Side-chain replacements in a minibinder directed at a PqqD family protein

Target, a PqqD family protein from Pseudomonadota: MKDVPTIDATTRLRRKPGLVAADVADDAILLDIDSGYFFQLNRTGAKIWALVAEPQSLGAVCDHMANGFRVDPETCRSDVTEFVADLLERGVLEIEPV

Starting minibinder, 85 residues: SRAGRLERVRQLLGRLARPEELTPSETLEDIYEIATNLFPGESDPPGVRYMVYKVDIERLEENRFHLRVENEYAVVSLVLEAIPQ

This is the structural model for those sequences.
């Protein structure tokens, strides 16, 4: 069984090219034209999505989220990392090569 | 109301019937509004940070559409007459 690559603070993230995106209220709505699936991100997910409008490191995303919320930095990092991992698995985020 | 939500869906289908008149963002917003009118008031379950939808819209006749919207919990499949415009 192949191991899935782990991600860390230096991992650079970008949006999948060609996604159609819109903001509706506090949510972000994404359409993957290739698959026909769309994704409704809640308020927190929409904030993370906004931070990767341009390629961005996972560490920078975590830092921005921790500054915007009064939560334990380690808990914030864990939650953001898990969400990013989900979006990578869904193929709406990509790891940008060095 | 359910009847009002379905009427709104029929209006949105009328917009999507002329996709060349919509930007990609407007198209996505209309599709999202269709989904929310078909799954109204459903709050995200605790801990859920996103929902995944599959939307299929098939034109059967000039103003008649088969609409299928599926999320992780349910599917809605309807044949509707679009309200032109």
């Amino acid at each position: 069984m192949k191991d899935v690559p782990t991600i860390d603070a230096t991992t650079r993230l970008r949006r999948k090219p060609g996604l159609v995106a819109a903001d509706v209220a506090d949510d972000a709505i994404l359409l993957d034209i290739d698959s026909g699936y769309f994704f409704q991100l809640n308020r927190t997910g929409a904030k993370i999505w906004a931070l990767v409008a341009e390629p961005q490191s996972l560490g920078a995303v975590c830092d921005h989220m921790a500054n915007g919320f009064r939560v334990d930095p380690e808990t914030c990092r864990s939650d953001v990392t898990e969400f990013v991992a989900d979006l990578l698995e869904r193929g709406v985020l990509e790891i940008e090569p060095v | 109301s359910r009847a009002g939500r379905l009427e709104r869906v029929r209006q949105l289908l009328g917009r999507l019937a002329r996709p060349e008149e919509l930007t990609p963002s407007e198209t996505l917003e209309d599709i999202y509004e269709i989904a929310t009118n078909l799954f109204p008031g459903e709050s995200d379950p605790p801990g859920v940070r996103y929902m995944v939808y599959k939307v299929d819209i098939e034109r059967l006749e000039e103003n008649r559409f088969h609409l299928r919207v599926e999320n992780e919990y349910a599917v809605v499949s309807l044949v509707l007459e679009a309200i032109p415009q």

The site had two adjoining parts. Binder helix 2 laid L28, I31 and Y32 across a nonpolar sheet surface that included target V20, A22, I29, L31 and F38. Binder strand 1 paired with the target backbone at F38 and Q40, bringing binder R49 and Y50 against the target helix bearing F83, D86 and R90. All structures were computed, and every statement about binding came from a prediction, not a measurement. Each round modified the current lead, initially the starting design, and replacement positions refer to the binder.

Round 1 combined L to F at position 28, I to T at position 31 and Y to R at position 53. The variant was dropped, with far worse predicted binding. All three original residues had touched the target's nonpolar sheet, but no reliable pose emerged to show which change mattered.

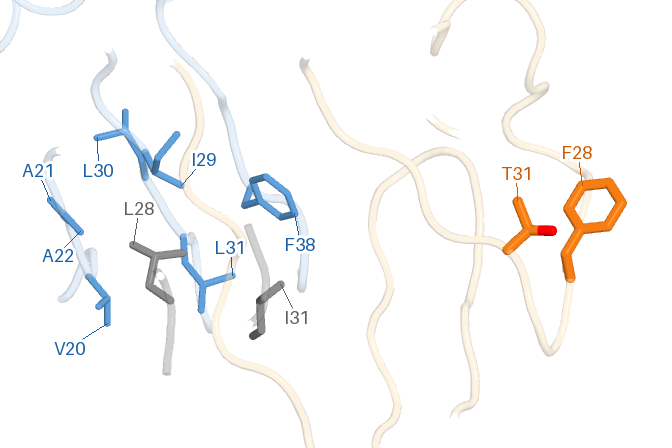
L28F and I31T overlaid on the earlier pose near target V20, I29, L31 and F38, with old side chains gray, new ones orange and target residues blue. These views use one predicted model apiece and draw its polar contacts as dashes; the text follows the consensus of the predictions, so the two can differ.

In round 2, upon replacement of Y to R at position 53 and E to M at position 72, the complex was predicted to form far less readily. The binder could not be placed with confidence. Losing an aromatic ring against target F38, a salt bridge to target R90, or both was a plausible cause.

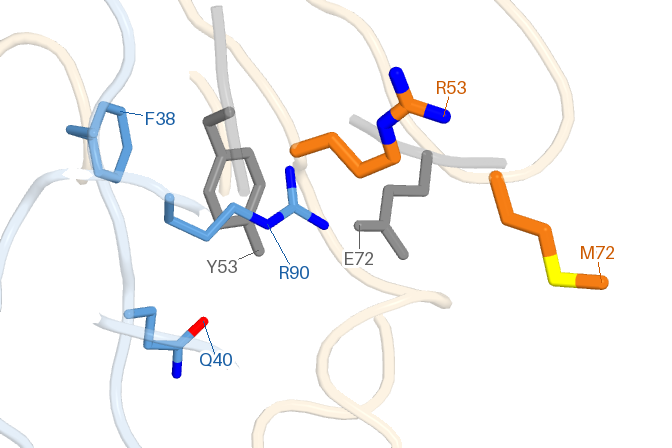
Y53R and E72M overlaid on the earlier pose, with target F38, Q40 and R90.

Round 3 paired L to A at position 28 with Y to R at position 32. In a word, the prediction was worse. The pose was uncertain, but alanine probably could not fill the space that leucine had occupied among target V20, A22, I29 and L31. The tyrosine that had hydrogen-bonded to target D27 was also gone.

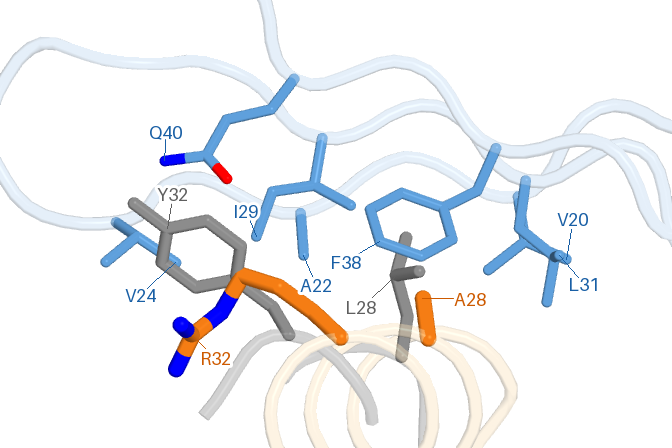
L28A and Y32R beside target V20, V24, I29, L31 and F38.

Round 4 introduced R to S at position 49 and Y to V at position 53. This variant was set aside as a weaker predicted binder. No dependable pose was obtained, although the shorter side chains may have covered less of target F83 and F38, respectively.

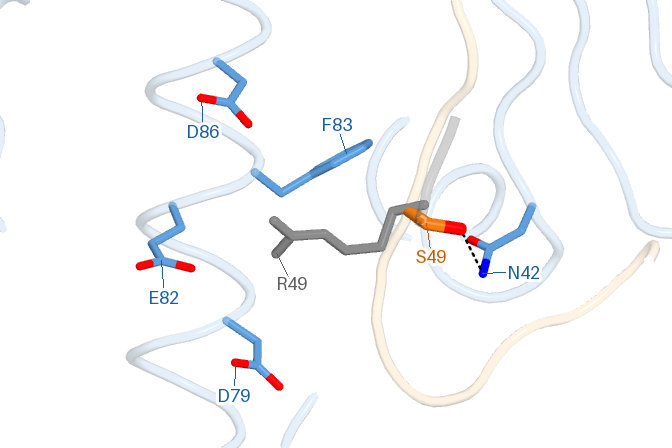
R49S with target N42, D79, E82 and F83.

In round 5, with D to V at position 44 and Y to M at position 50, the complex was predicted to form far more readily, and the variant became the current lead. Binder D44 had only grazed target N42, whereas valine rested on both Q40 and N42. Binder M50 gave up the tyrosine's contact with target F83 and hydrogen bond to R90, but kept target F39, L41 and D86 and reached L87. A flexible nonpolar chain may have suited this largely hydrophobic recess, although neither replacement was tested alone.

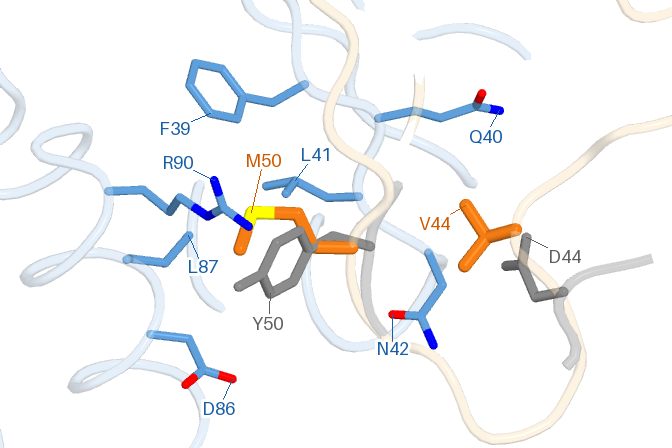
Y50M and D44V among target F39, Q40, L41, N42 and L87.

Round 6 combined R to K at position 49, M to E at position 51 and V to L at position 52. The computed verdict was far worse, and the pose was unresolved. Binder M51 had paired with the backbone of target Q40, and binder V52 had lain against target Y37, F39 and R90. Glutamate and leucine may have supported this strand less well.

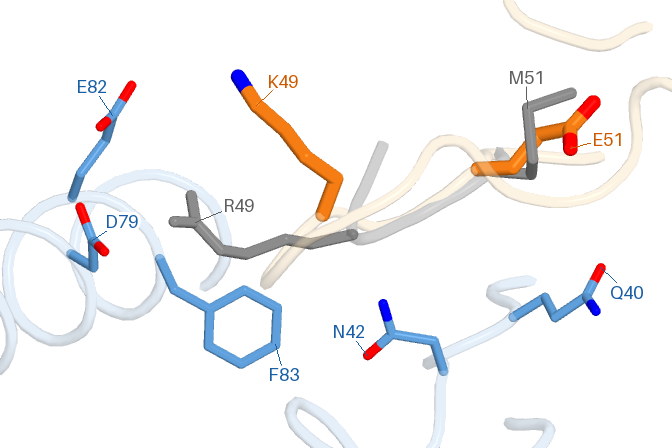
R49K and M51E near target Q40, N42, E82 and F83.

Round 7 tested L to R at position 28 and R to V at position 49. The variant was discarded, being predicted to bind far worse. Binder R28 retained only target V20 and L31 from the leucine's broad footprint, suggesting a poor match between charge and nonpolar surface. Binder V49 kept the backbone hydrogen bond to target N42 but lost the arginine's salt bridge to target E82.

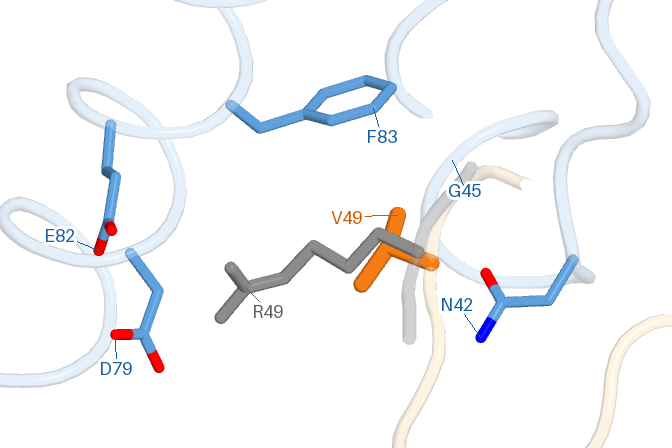
R49V with target N42, E82 and F83.

In round 8, after T to I at position 27 and V to R at position 48, the complex was expected to form more readily, and both replacements were carried forward. Position 27 still only brushed target L31, and position 48 kept its backbone hydrogen bond to target N42. Neighboring binder R49 gained target T44 and lost its bridge to E82. These contacts did not clearly explain the gain.

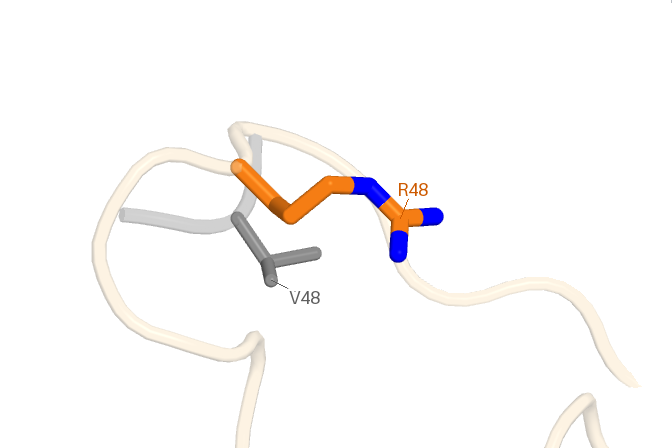
V48R, with no target residue near enough to be drawn.

Round 9 paired M to V at position 50 with K to W at position 54. In short, predicted binding was far worse. No trustworthy pose was found. Valine may have been too short to reach target L41 and L87, and tryptophan may have fitted poorly where lysine had met target Y37 and the S35 backbone.

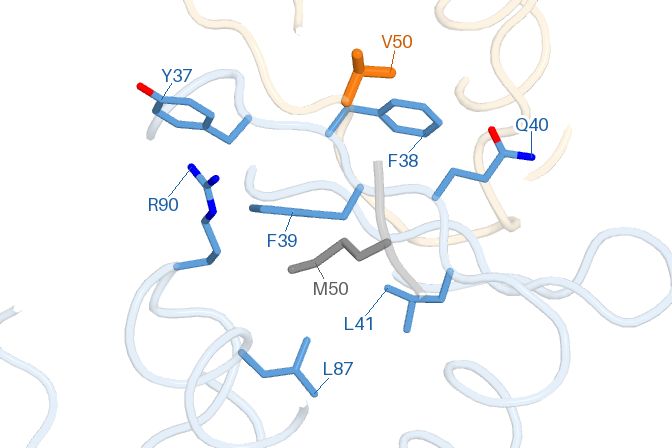
M50V overlaid on the earlier pose, with target F39, L41, L87 and R90.

Round 10 introduced S to E at position 25, A to I at position 35 and R to W at position 49. The variant was kept as the current lead, with far better predicted binding. Binder W49 preserved the backbone bond to target N42 and traded a salt bridge to D79 for packing that extended beyond target T44 and F83 to I48, D79 and V80. Binder I35 reached target F38, where alanine had made no consistent contact, while binder E25 stayed marginal to target V20. Fuller nonpolar coverage probably helped, but the contributions were not separated.

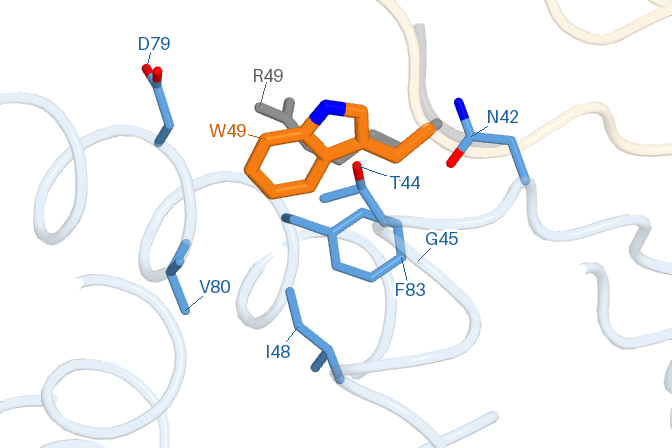
R49W among target N42, T44, I48, D79, V80 and F83.

In round 11, upon I to L at position 31 and Y to R at position 32, the complex was predicted to form about as readily, and the current lead was retained. The new leucine kept target L31 but lost F38. The arginine lost target V24 yet still lay on I29 and F38, perhaps through its aliphatic stem. This tolerance pointed to position 28 as the likelier problem in round 3.

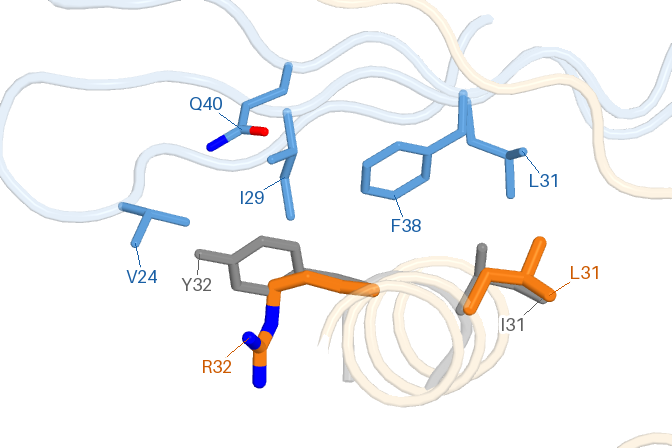
Y32R and I31L beside target V24, I29, L31 and F38.

Round 12 combined P to I at position 24, R to M at position 48 and Y to R at position 53. Put briefly, the prediction was far worse. Backbone hydrogen bonds persisted at positions 48 and 53, but binder R53 no longer packed against target F38, and binder I24 scarcely reached target V20. Strand pairing apparently did not make up for lost side-chain packing.

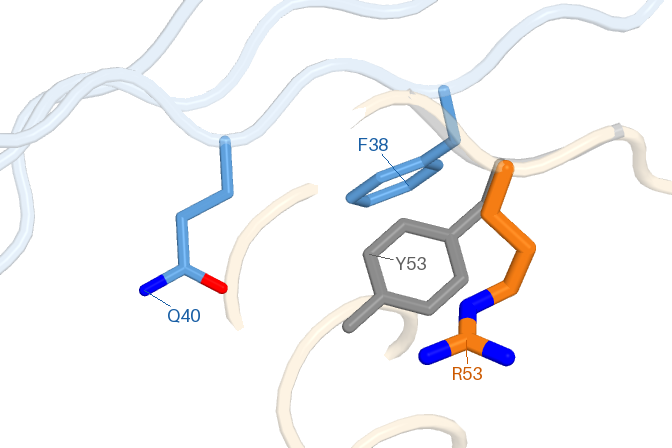
Y53R next to target F38 and Q40.

Round 13 tested P to I at position 24, L to E at position 28 and M to F at position 50. The variant was rejected for far weaker modelled binding. Binder E28 hydrogen-bonded to the backbone of target L30 and L31, which may not have repaid the cost of burying a carboxylate. Binder F50 lost target L87 while gaining D86 and R90, and binder I24 touched target V20 and I33. Binder R48 also came near the like-charged target R90.

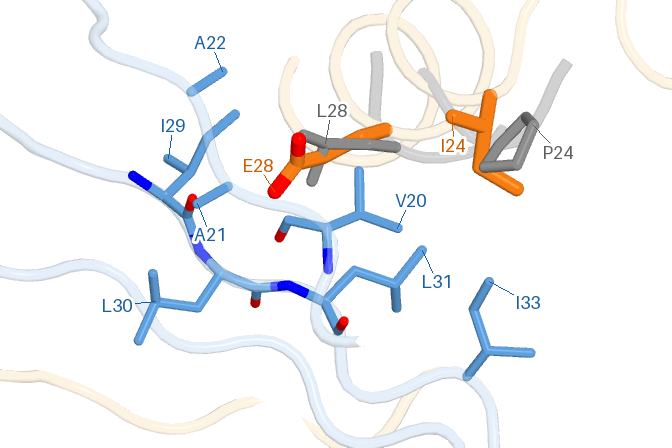
L28E and P24I with target V20, I29, L30, L31 and I33.

In round 14, with P to M at position 24 and Y to I at position 32, the complex was computed to form far less readily. Binder M24 added target I33, but binder I32 lost target V24, and binder L28 slipped off target I29 and L30. Removing the rigid proline or adding a β-branched residue may have altered how helix 2 sat.

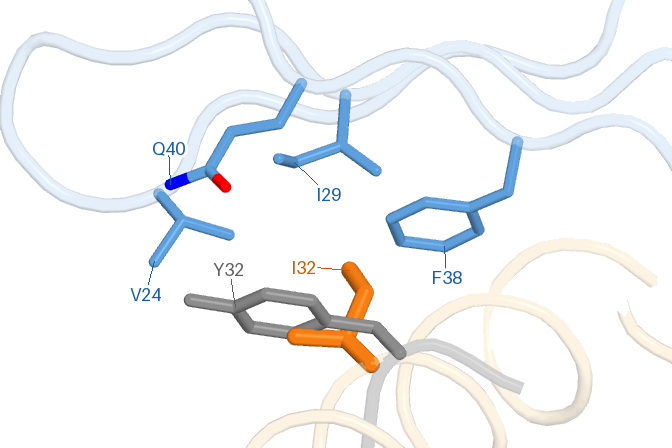
Y32I beside target V24, I29, F38 and Q40.

Round 15 paired E to M at position 25 with Y to Q at position 32. In a word, the prediction was neutral, and neither replacement was retained. Binder M25 remained peripheral, and binder Q32 kept target I29 and F38 without V24. Loss of that contact alone was therefore unlikely to explain round 14.

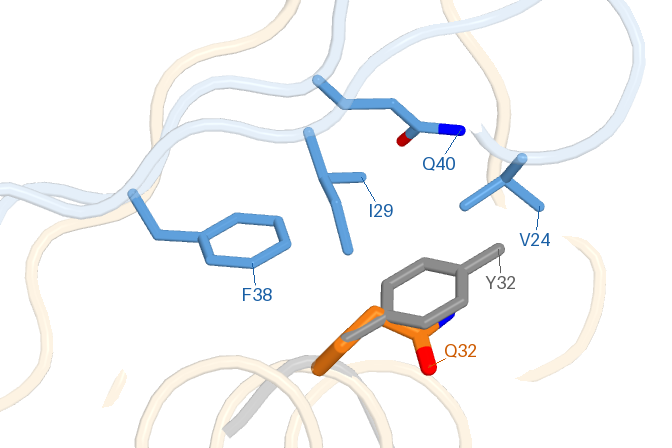
Y32Q beside target V24, I29, F38 and Q40.

Round 16 introduced L to D at position 28, I to R at position 31 and V to S at position 55. The variant was dropped as a far poorer predicted binder. Its placement was uncertain, but two charged groups were probably ill suited to the surface around target L31 and F38. Serine may also have loosened the strand where binder V55 had paired with target G36.

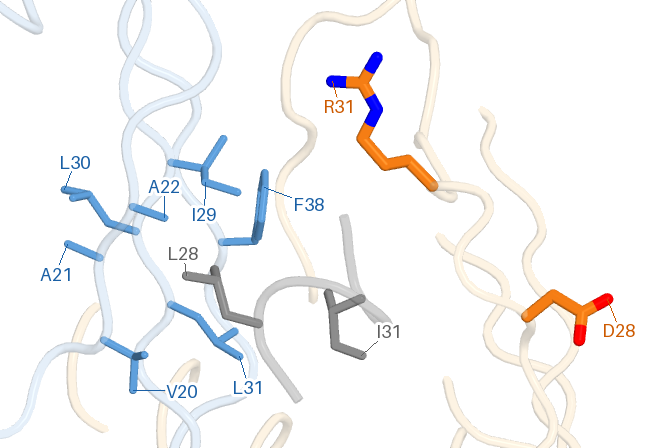
L28D and I31R overlaid on the earlier pose, with target V20, I29, L31 and F38.

In round 17, following L to A at position 28, M to R at position 51 and E to D at position 72, the complex was predicted to form less readily. Binder A28 touched only target L31. Binder R51 kept the backbone bond to target Q40, and position 72 had no stable contact before or after, so the missing leucine seemed the likeliest cause.

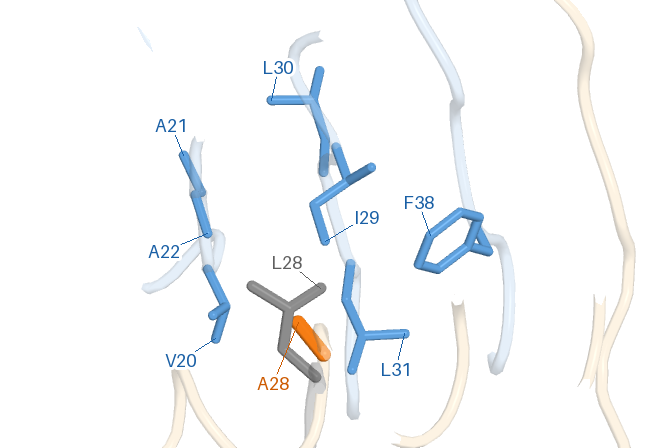
L28A with target V20, A22, I29, L31 and F38.

The best design overall was the round 10 variant, which was predicted to bind far better than the start. It carried E25, I27, I35, V44, R48, W49 and M50 from rounds 5, 8 and 10, and its interface was modelled with confidence.

Final sequence: SRAGRLERVRQLLGRLARPEELTPEEILEDIYEIITNLFPGESVPPGRWMMVYKVDIERLEENRFHLRVENEYAVVSLVLEAIPQ

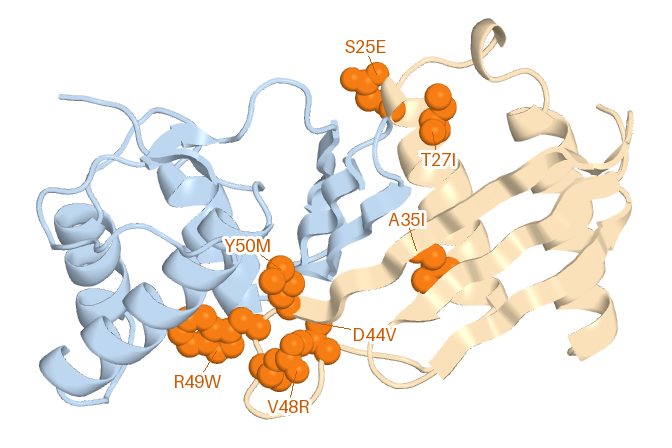
The whole final complex, with the target pale blue, the binder pale orange and side chains that differ from the start as orange spheres.

Taken together, the predictions favored a binder strand paired with the target backbone from G36 to N42, flanked by nonpolar packing. Because replacements were always made in groups, individual preferences remained inferences. Toward the target helices, the favored design had a large aromatic residue at position 49 against target I48, V80 and F83, a flexible methionine at 50 reaching target L41 and L87, and valine at 44 beside target Q40 and N42. On the sheet, it had leucine at 28 across the patch around target V20, I29 and L31, with binder I31, I35 and Y53 gathered around target F38.

Position 25 tolerated varied side chains, position 31 accepted leucine, and position 32 accepted arginine or glutamine. The predictions disfavored every variant that put a charged, small or aromatic residue at 28, removed the proline at 24 or the tyrosine at 53, or exchanged the methionine at 50 for valine or phenylalanine.